Researcher: The target is the Burkholderia type III secretion apparatus protein OrgA/MxiK.

Target sequence: MTRQALMAVMYGPISYAHDDYRTIGELDLTRLPACLANQQLILHHRLTTGIDPAWLEVPALRRCIDRWSILPRACFLLGARRQRAKLIEMGRYARLDTGAQRFLCAPLAASLAVRGPHESSDVAPVLAGLNMLAPLLARLPGALRQRLPLLFPHADRTDIACALNSTSGMYAGRALALLRAVDHDEFLTTNTPPIG

Starting minibinder: QDSFEAEYLAKNLKQLEKEIGNLTPKEIKLFFKSLLRRWKENIPNNPDVSEKTKAKLKRKLRRARKKARRRTGDSDLEFFD

The two are predicted to dock like this:
Amino acid sequence: MTRQALMAVMYGPISYAHDDYRTIGELDLTRLPACLANQQLILHHRLTTGIDPAWLEVPALRRCIDRWSILPRACFLLGARRQRAKLIEMGRYARLDTGAQRFLCAPLAASLAVRGPHESSDVAPVLAGLNMLAPLLARLPGALRQRLPLLFPHADRTDIACALNSTSGMYAGRALALLRAVDHDEFLTTNTPPIG
Amino acid sequence: QDSFEAEYLAKNLKQLEKEIGNLTPKEIKLFFKSLLRRWKENIPNNPDVSEKTKAKLKRKLRRARKKARRRTGDSDLEFFD
Repeated sequence: MTRQALMAVMYGPISYAHDDYRTIGELDLTRLPACLANQQLILHHRLTTGIDPAWLEVPALRRCIDRWSILPRACFLLGARRQRAKLIEMGRYARLDTGAQRFLCAPLAASLAVRGPHESSDVAPVLAGLNMLAPLLARLPGALRQRLPLLFPHADRTDIACALNSTSGMYAGRALALLRAVDHDEFLTTNTPPIG
Repeated sequence: QDSFEAEYLAKNLKQLEKEIGNLTPKEIKLFFKSLLRRWKENIPNNPDVSEKTKAKLKRKLRRARKKARRRTGDSDLEFFD
């Protein structure tokens, strides 16, 4: 059902937008019908709305489109795993939700293994994970890339842009494999009701 | 199958019709103006939208304008052409 998912991503940003984006000036988008809220987001953020049907023929794009709403969780899980040694040392592992604890302990192919924690020591897990997925995400069509910041807190928008602009596409296959590795209900589930 | 833009606009016009009784006059004006802007930007010159579909959407938008004018009392709501 990738066509329906693509329409939801392109035309339905209220369904995945971070809470920071749910107010425009004095207008509370959460009180509007979804289609009006979506129109306000598209206009305010100048989101491109043109869809190229060929996007549906690219497997990597299809996965990103189908799993769009889990991208922030995926970034968090990947980043937390990259920082695993630091989190354990600082006593923060026990405070992770159950899905995150499971992912940090799950086997991961050696080709995907994070080599060391030094790059991630001062960076929030979500951003660390975003940098790991950036080789894939930077290859998204421009219209989809425009929508990526809406998934994350407004404060992160500059860091997201930097990650996407500074990456090499050489590692897009690894990023796709990492996204697939985290994309399991046992890791994605938090104390919030599961995704339908 | 028509373009993604035409399909989305049709869904929005149907939703406005369903929700119009639950919206304030300001919200109705905002909704209609947003839909009219989207029509103007994406439909008349779009080669992926049939002339039949363009006419259908224009009729729906005209009907939506009539309902919006009744509910808001704003006789000056913008009209396309």

Modeller: All structures and outcomes here are computed predictions, with no binding measurements behind them.

Researcher: In the binder's first helix, Y8 rests against target Y11 and hydrogen-bonds to its backbone, while Q15 touches target C35. Which way, if any, would Y8W/Q15W move binding?

Modeller: Predicted binding stays about where it is, so the parent sequence stands. W8 meets target Y11 and Q39 without the hydrogen bond, and W15 spans target P33 and C35. The added ring surface may only offset what is lost.

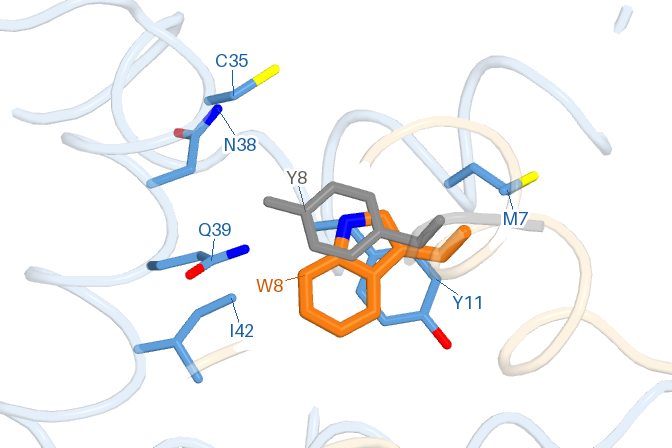
Y8W near target Y11 and Q39, with the old side chain gray, the new one orange and target residues blue. Dashes in these pictures mark polar contacts in a single prediction; the text counts only contacts that most of the models share.

Researcher: Binder K52, in the third helix, has no lasting target contact. Is the effect of K52A on affinity positive, negative or null?

Modeller: Essentially null in the prediction, and it is not kept. Alanine makes no lasting contact either, suggesting that this position lies outside the interface.

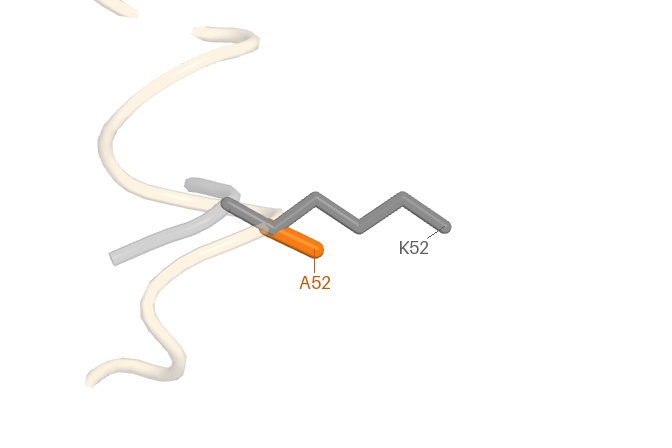
K52A, with no target residue close enough to draw.

Researcher: In the first helix, binder K11 grazes target M7 and E19 lies against target P33. Would you expect K11F/E19K to destabilise the complex?

Modeller: No, predicted stability is much the same, and neither replacement is kept. F11 finds no steady partner. K19 still touches target P33, so that contact seems indifferent to charge.

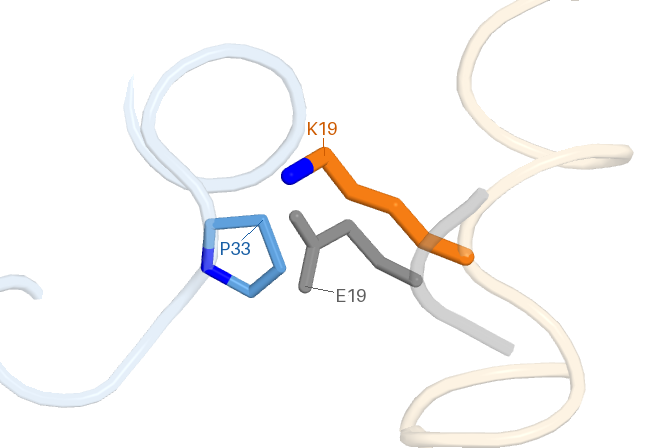
E19K beside target P33.

Researcher: Binder Q1, at the chain's start, touches target R3. Where would Q1P/E19W, which also alters the contact with target P33, take binding?

Modeller: Modelled binding hardly moves, leaving the parent sequence unchanged. P1 loses target R3, and W19 keeps target P33 without adding a partner. Neither position appears to contribute much.

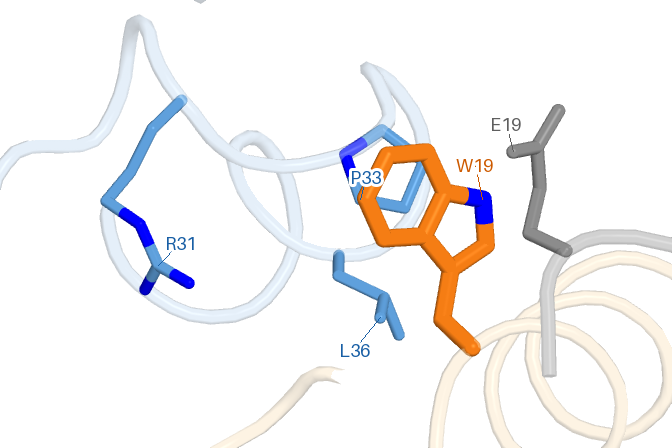
E19W near target R31, P33 and L36.

Researcher: Binder E5 in the first helix hydrogen-bonds to target T49, and R37 in the second leans on target L43. What is the effect of E5L/R37Y on affinity?

Modeller: About null, as computed, so the pair is dropped. L5 trades the hydrogen bond for contact with target Y11, perhaps an even exchange. Y37 covers target L43 as arginine does.

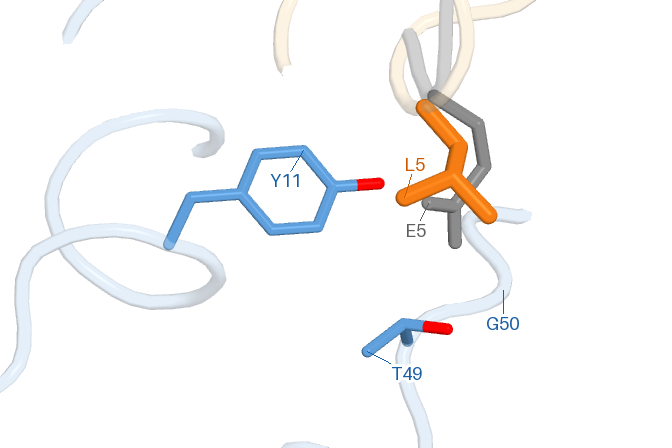
E5L among target Y11, T49 and G50.

Researcher: Binder N12, in the first helix, sits against target C35. Would N12D destabilise the complex?

Modeller: No, expected stability is similar, and the parent sequence stays. D12 hydrogen-bonds to target Q39, but its contact with target C35 goes, as does that of binder R38 with target T49. These changes may cancel.

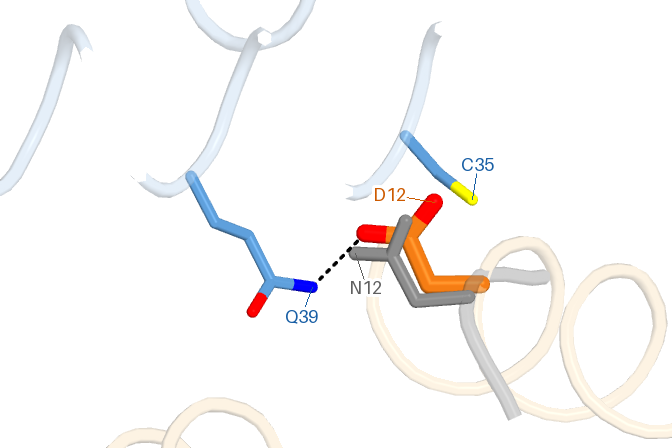
N12D beside target C35 and Q39.

Researcher: Binder E41, in the second helix, has no consistent partner on the target. In what direction would E41R move binding?

Modeller: In neither, by the prediction, so it is set aside. R41 also fails to engage the target in this design, probably leaving the reversed charge little to act on.

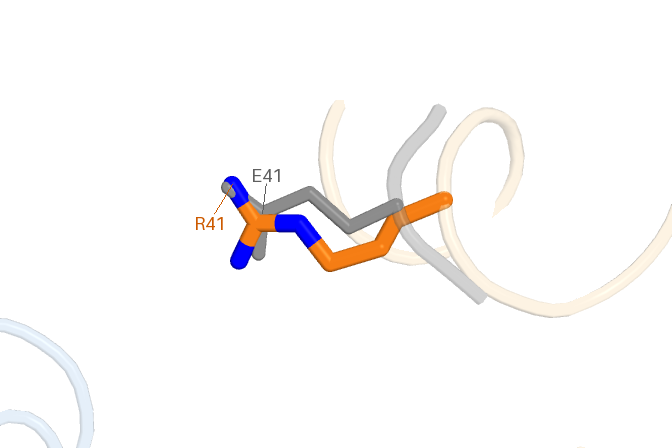
E41R, with no target residue within drawing range.

Researcher: Binder L23, in a loop, touches target P33, and E27 in the second helix touches target L32. Is L23Y/E27I positive, negative or null for affinity?

Modeller: The predicted effect is positive, and this design becomes the parent sequence. Y23 and I27 both settle against target P33, although binder Q15 and E19 lose their contacts. An aromatic ring and a branched hydrocarbon plausibly suit the nonpolar proline, but neither replacement can be credited alone.

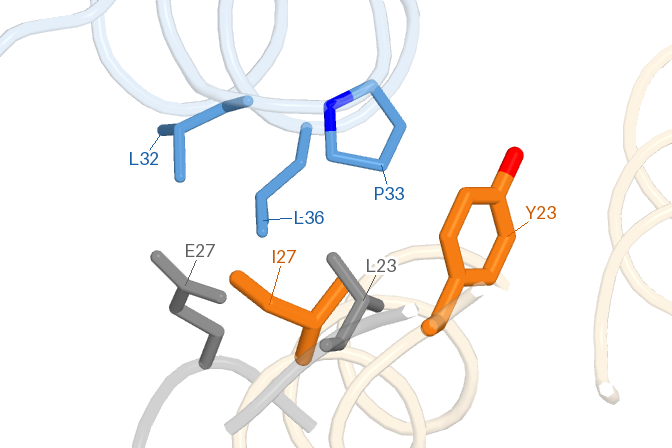
L23Y/E27I around target L32, P33 and L36.

Researcher: Binder Y8 now contacts target Y11, and L30 in the second helix contacts target L36. Would you expect Y8W/L30Y to destabilise the complex?

Modeller: Yes, the complex is predicted to be less stable, and the pair is discarded. W8 reaches target Y11 and C35 while Y30 keeps target L36, so the contacts do not explain the decline.

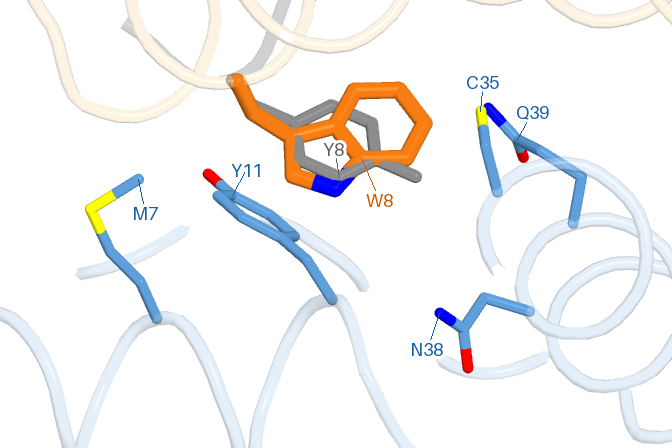
Y8W near target M7, Y11 and C35.

Researcher: Binder N12 rests on target C35, and L30 on target L36. Which way would N12S/L30K shift binding?

Modeller: Computed binding stays roughly level, and the parent sequence holds. Both new side chains only brush those partners, while binder Y23 gains target L32, which may compensate.

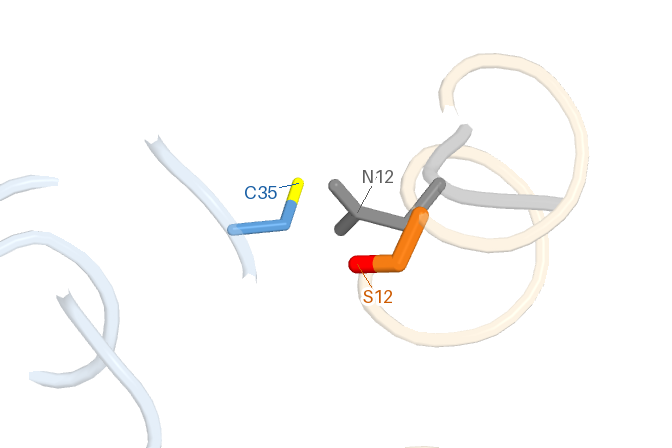
N12S beside target C35.

Researcher: What effect on affinity comes from Y8Q, which removes the binder ring lying against target Y11?

Modeller: A positive one in the prediction, so Q8 joins the parent sequence. It touches both target M7 and Y11, and binder R38 gains a hydrogen bond to target T49. A slimmer, flexible side chain may fit here more easily than tyrosine or tryptophan.

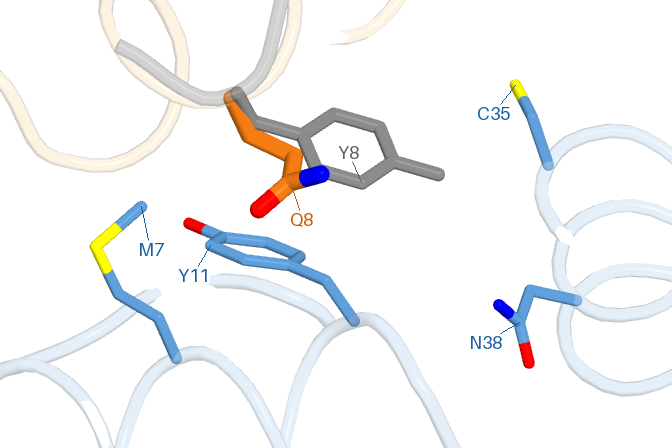
Y8Q near target M7, Y11, C35 and N38.

Researcher: In the second helix, binder E41 still lacks a partner and N42 only skims target T49. Would E41R/N42D destabilise the complex?

Modeller: No, the modelled complex is greatly stabilised, and both replacements are carried forward. The binder shifts position, with R41 hydrogen-bonding to the backbone of target L47 and D42 to target T49. Binder E5 leaves target Y11 and lies against target T49 and G50. A neighbouring donor and acceptor probably secure this target loop. E41R alone makes no difference on an earlier parent sequence, so the gain may need D42 or the combination.

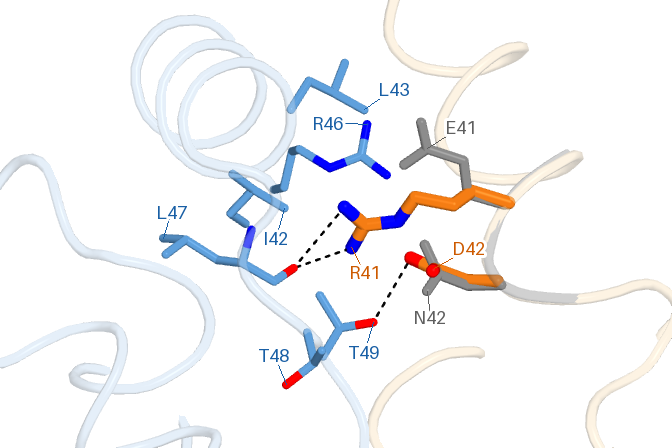
E41R/N42D along target L47, T48 and T49, with the old binder laid onto the new pose.

Researcher: Binder N12 now grazes target C35 and Q39, while R38 in the second helix lies across target Q39, I42 and L43. In what direction would N12D/R38Q move binding?

Modeller: Downward, as predicted, so neither is kept. The binder repositions, D12 meets target C35, and Q38 scarcely reaches target C35 and Q39. Binder E5 also loses target T49. Losing arginine's long reach may be responsible, though this design cannot separate the replacements.

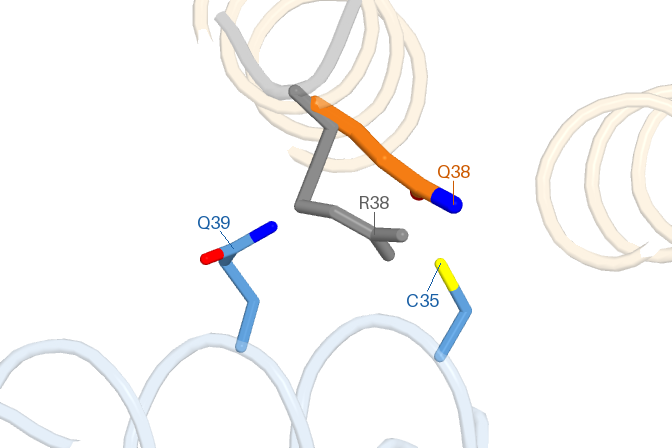
R38Q near target C35 and Q39, with the old binder laid onto the new pose.

Researcher: Binder S34, a helical turn from R38, lightly touches target L36, Q39, Q40 and L43. Is the effect of S34N/R38Q positive, negative or null?

Modeller: Strongly negative for predicted affinity, and the parent sequence remains. N34 contacts target L36 and Q39 and hydrogen-bonds to target Q40, while Q38 bonds to target Q39. Yet binder F4 loses target Y11, and E5 loses target T49. The new bonds apparently cannot repay the disruption.

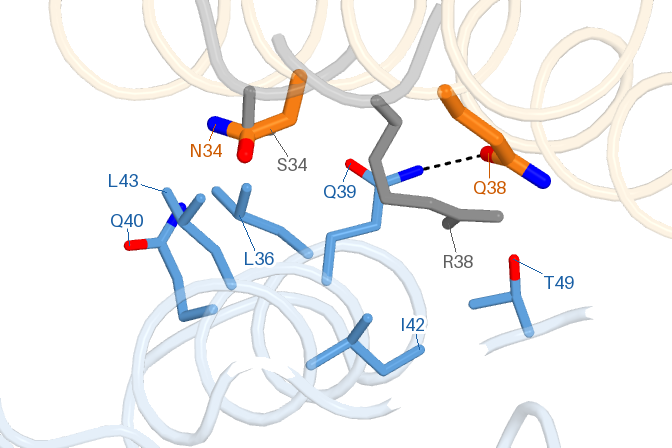
S34N/R38Q near target L36, Q39, Q40 and L43.

Researcher: Binder L9 and L35, in the first and second helices, make only glancing contact with target Q39. Would you expect L9V/L35V to destabilise the complex?

Modeller: Yes, severely in the prediction, so both leucines stay. V9 has no steady contact, V35 just brushes target C35, and the binder moves, taking E5 off target T49 and G50. Valine is shorter and less suited to helices, so the leucines may support the binder's own shape.

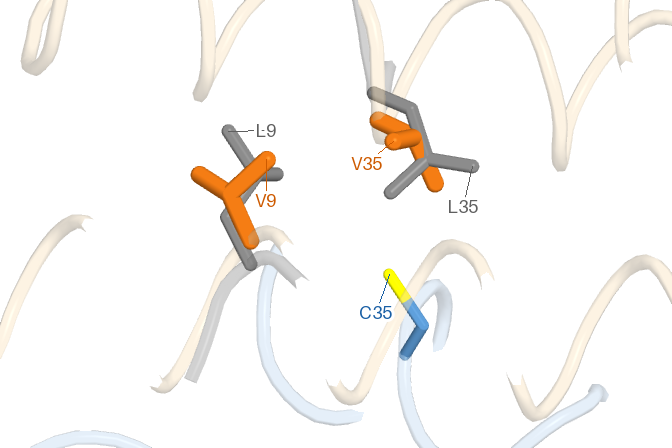
L9V/L35V near target C35, with the old binder laid onto the new pose.

Researcher: Where would R38Q alone take binding, given that the arginine spans target Q39, I42 and L43?

Modeller: Predicted binding falls, and R38 is retained. Q38 hydrogen-bonds to target Q39 but gives up target I42 and L43, and binder E5 again loses target T49. Arginine's long stem probably covers those nonpolar residues better. The steeper fall with S34N/R38Q suggests that N34 adds harm in that pairing.

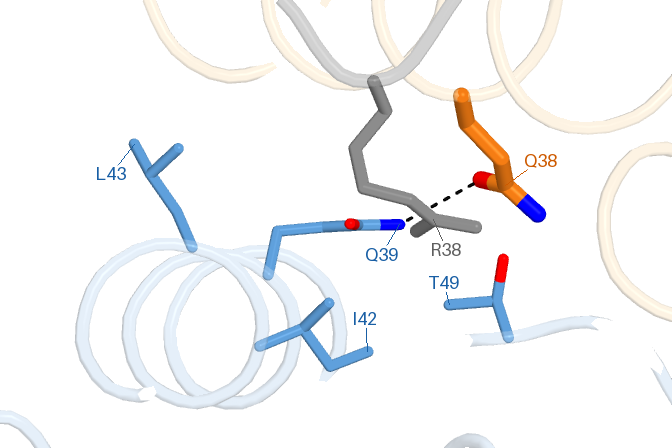
R38Q among target Q39, I42, L43 and T49.

Researcher: Binder E7, in the first helix, forms a salt bridge with target R3, and L30 now nestles among target L27, L32, L36 and Q40. What is the effect of E7D/L30Y on affinity?

Modeller: Negative, as modelled, so the pair is dropped. D7 loses the salt bridge, and Y30 keeps only target L36. Aspartate may be too short and tyrosine too bulky. Both designs containing L30Y decline, though neither isolates it.

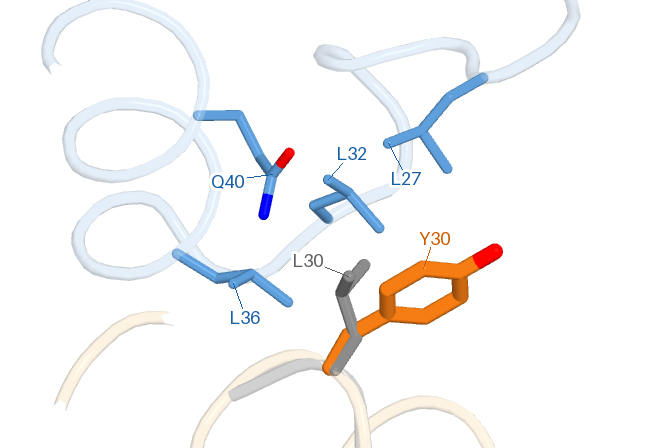
L30Y among target L27, L32, L36 and Q40.

Researcher: Which design is best overall?

Modeller: The one carrying Y8Q/L23Y/E27I/E41R/N42D, which is predicted to bind far better than the start and has a confidently modelled interface.

Its sequence: QDSFEAEQLAKNLKQLEKEIGNYTPKIIKLFFKSLLRRWKRDIPNNPDVSEKTKAKLKRKLRRARKKARRRTGDSDLEFFD

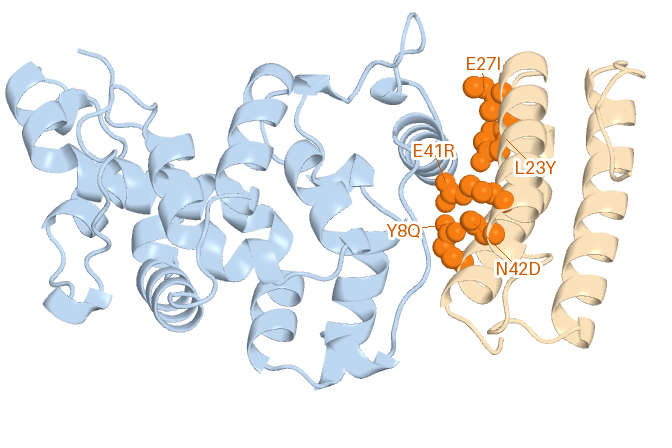
The final complex, with the target pale blue, the binder pale orange and side chains that differ from the start as orange spheres.

Researcher: What does this target want from a binder?

Modeller: The predictions favor nonpolar surface around target P33, supplied by binder Y23 and I27, and hydrogen-bonding partners for the target loop at L47 and T49, supplied by binder R41, D42 and E5. Beside target Y11, they prefer glutamine to tyrosine at binder position 8.

The favored design also keeps binder F4 against target R3, M7, Y11 and I51, and binder E7 paired with target R3. Hydrophobic binder L30 and F31 cover the area around target L36, while the long binder R38 reaches target I42 and L43.

The predictions argue against glutamine at binder position 38, especially alongside N34, and against shortening both binder L9 and L35 to valine. Less certainly, they disfavor binder Y30 and D7. An added ring or hydrogen bond is not enough in itself, and seems to help only when the rest of the interface stays well seated.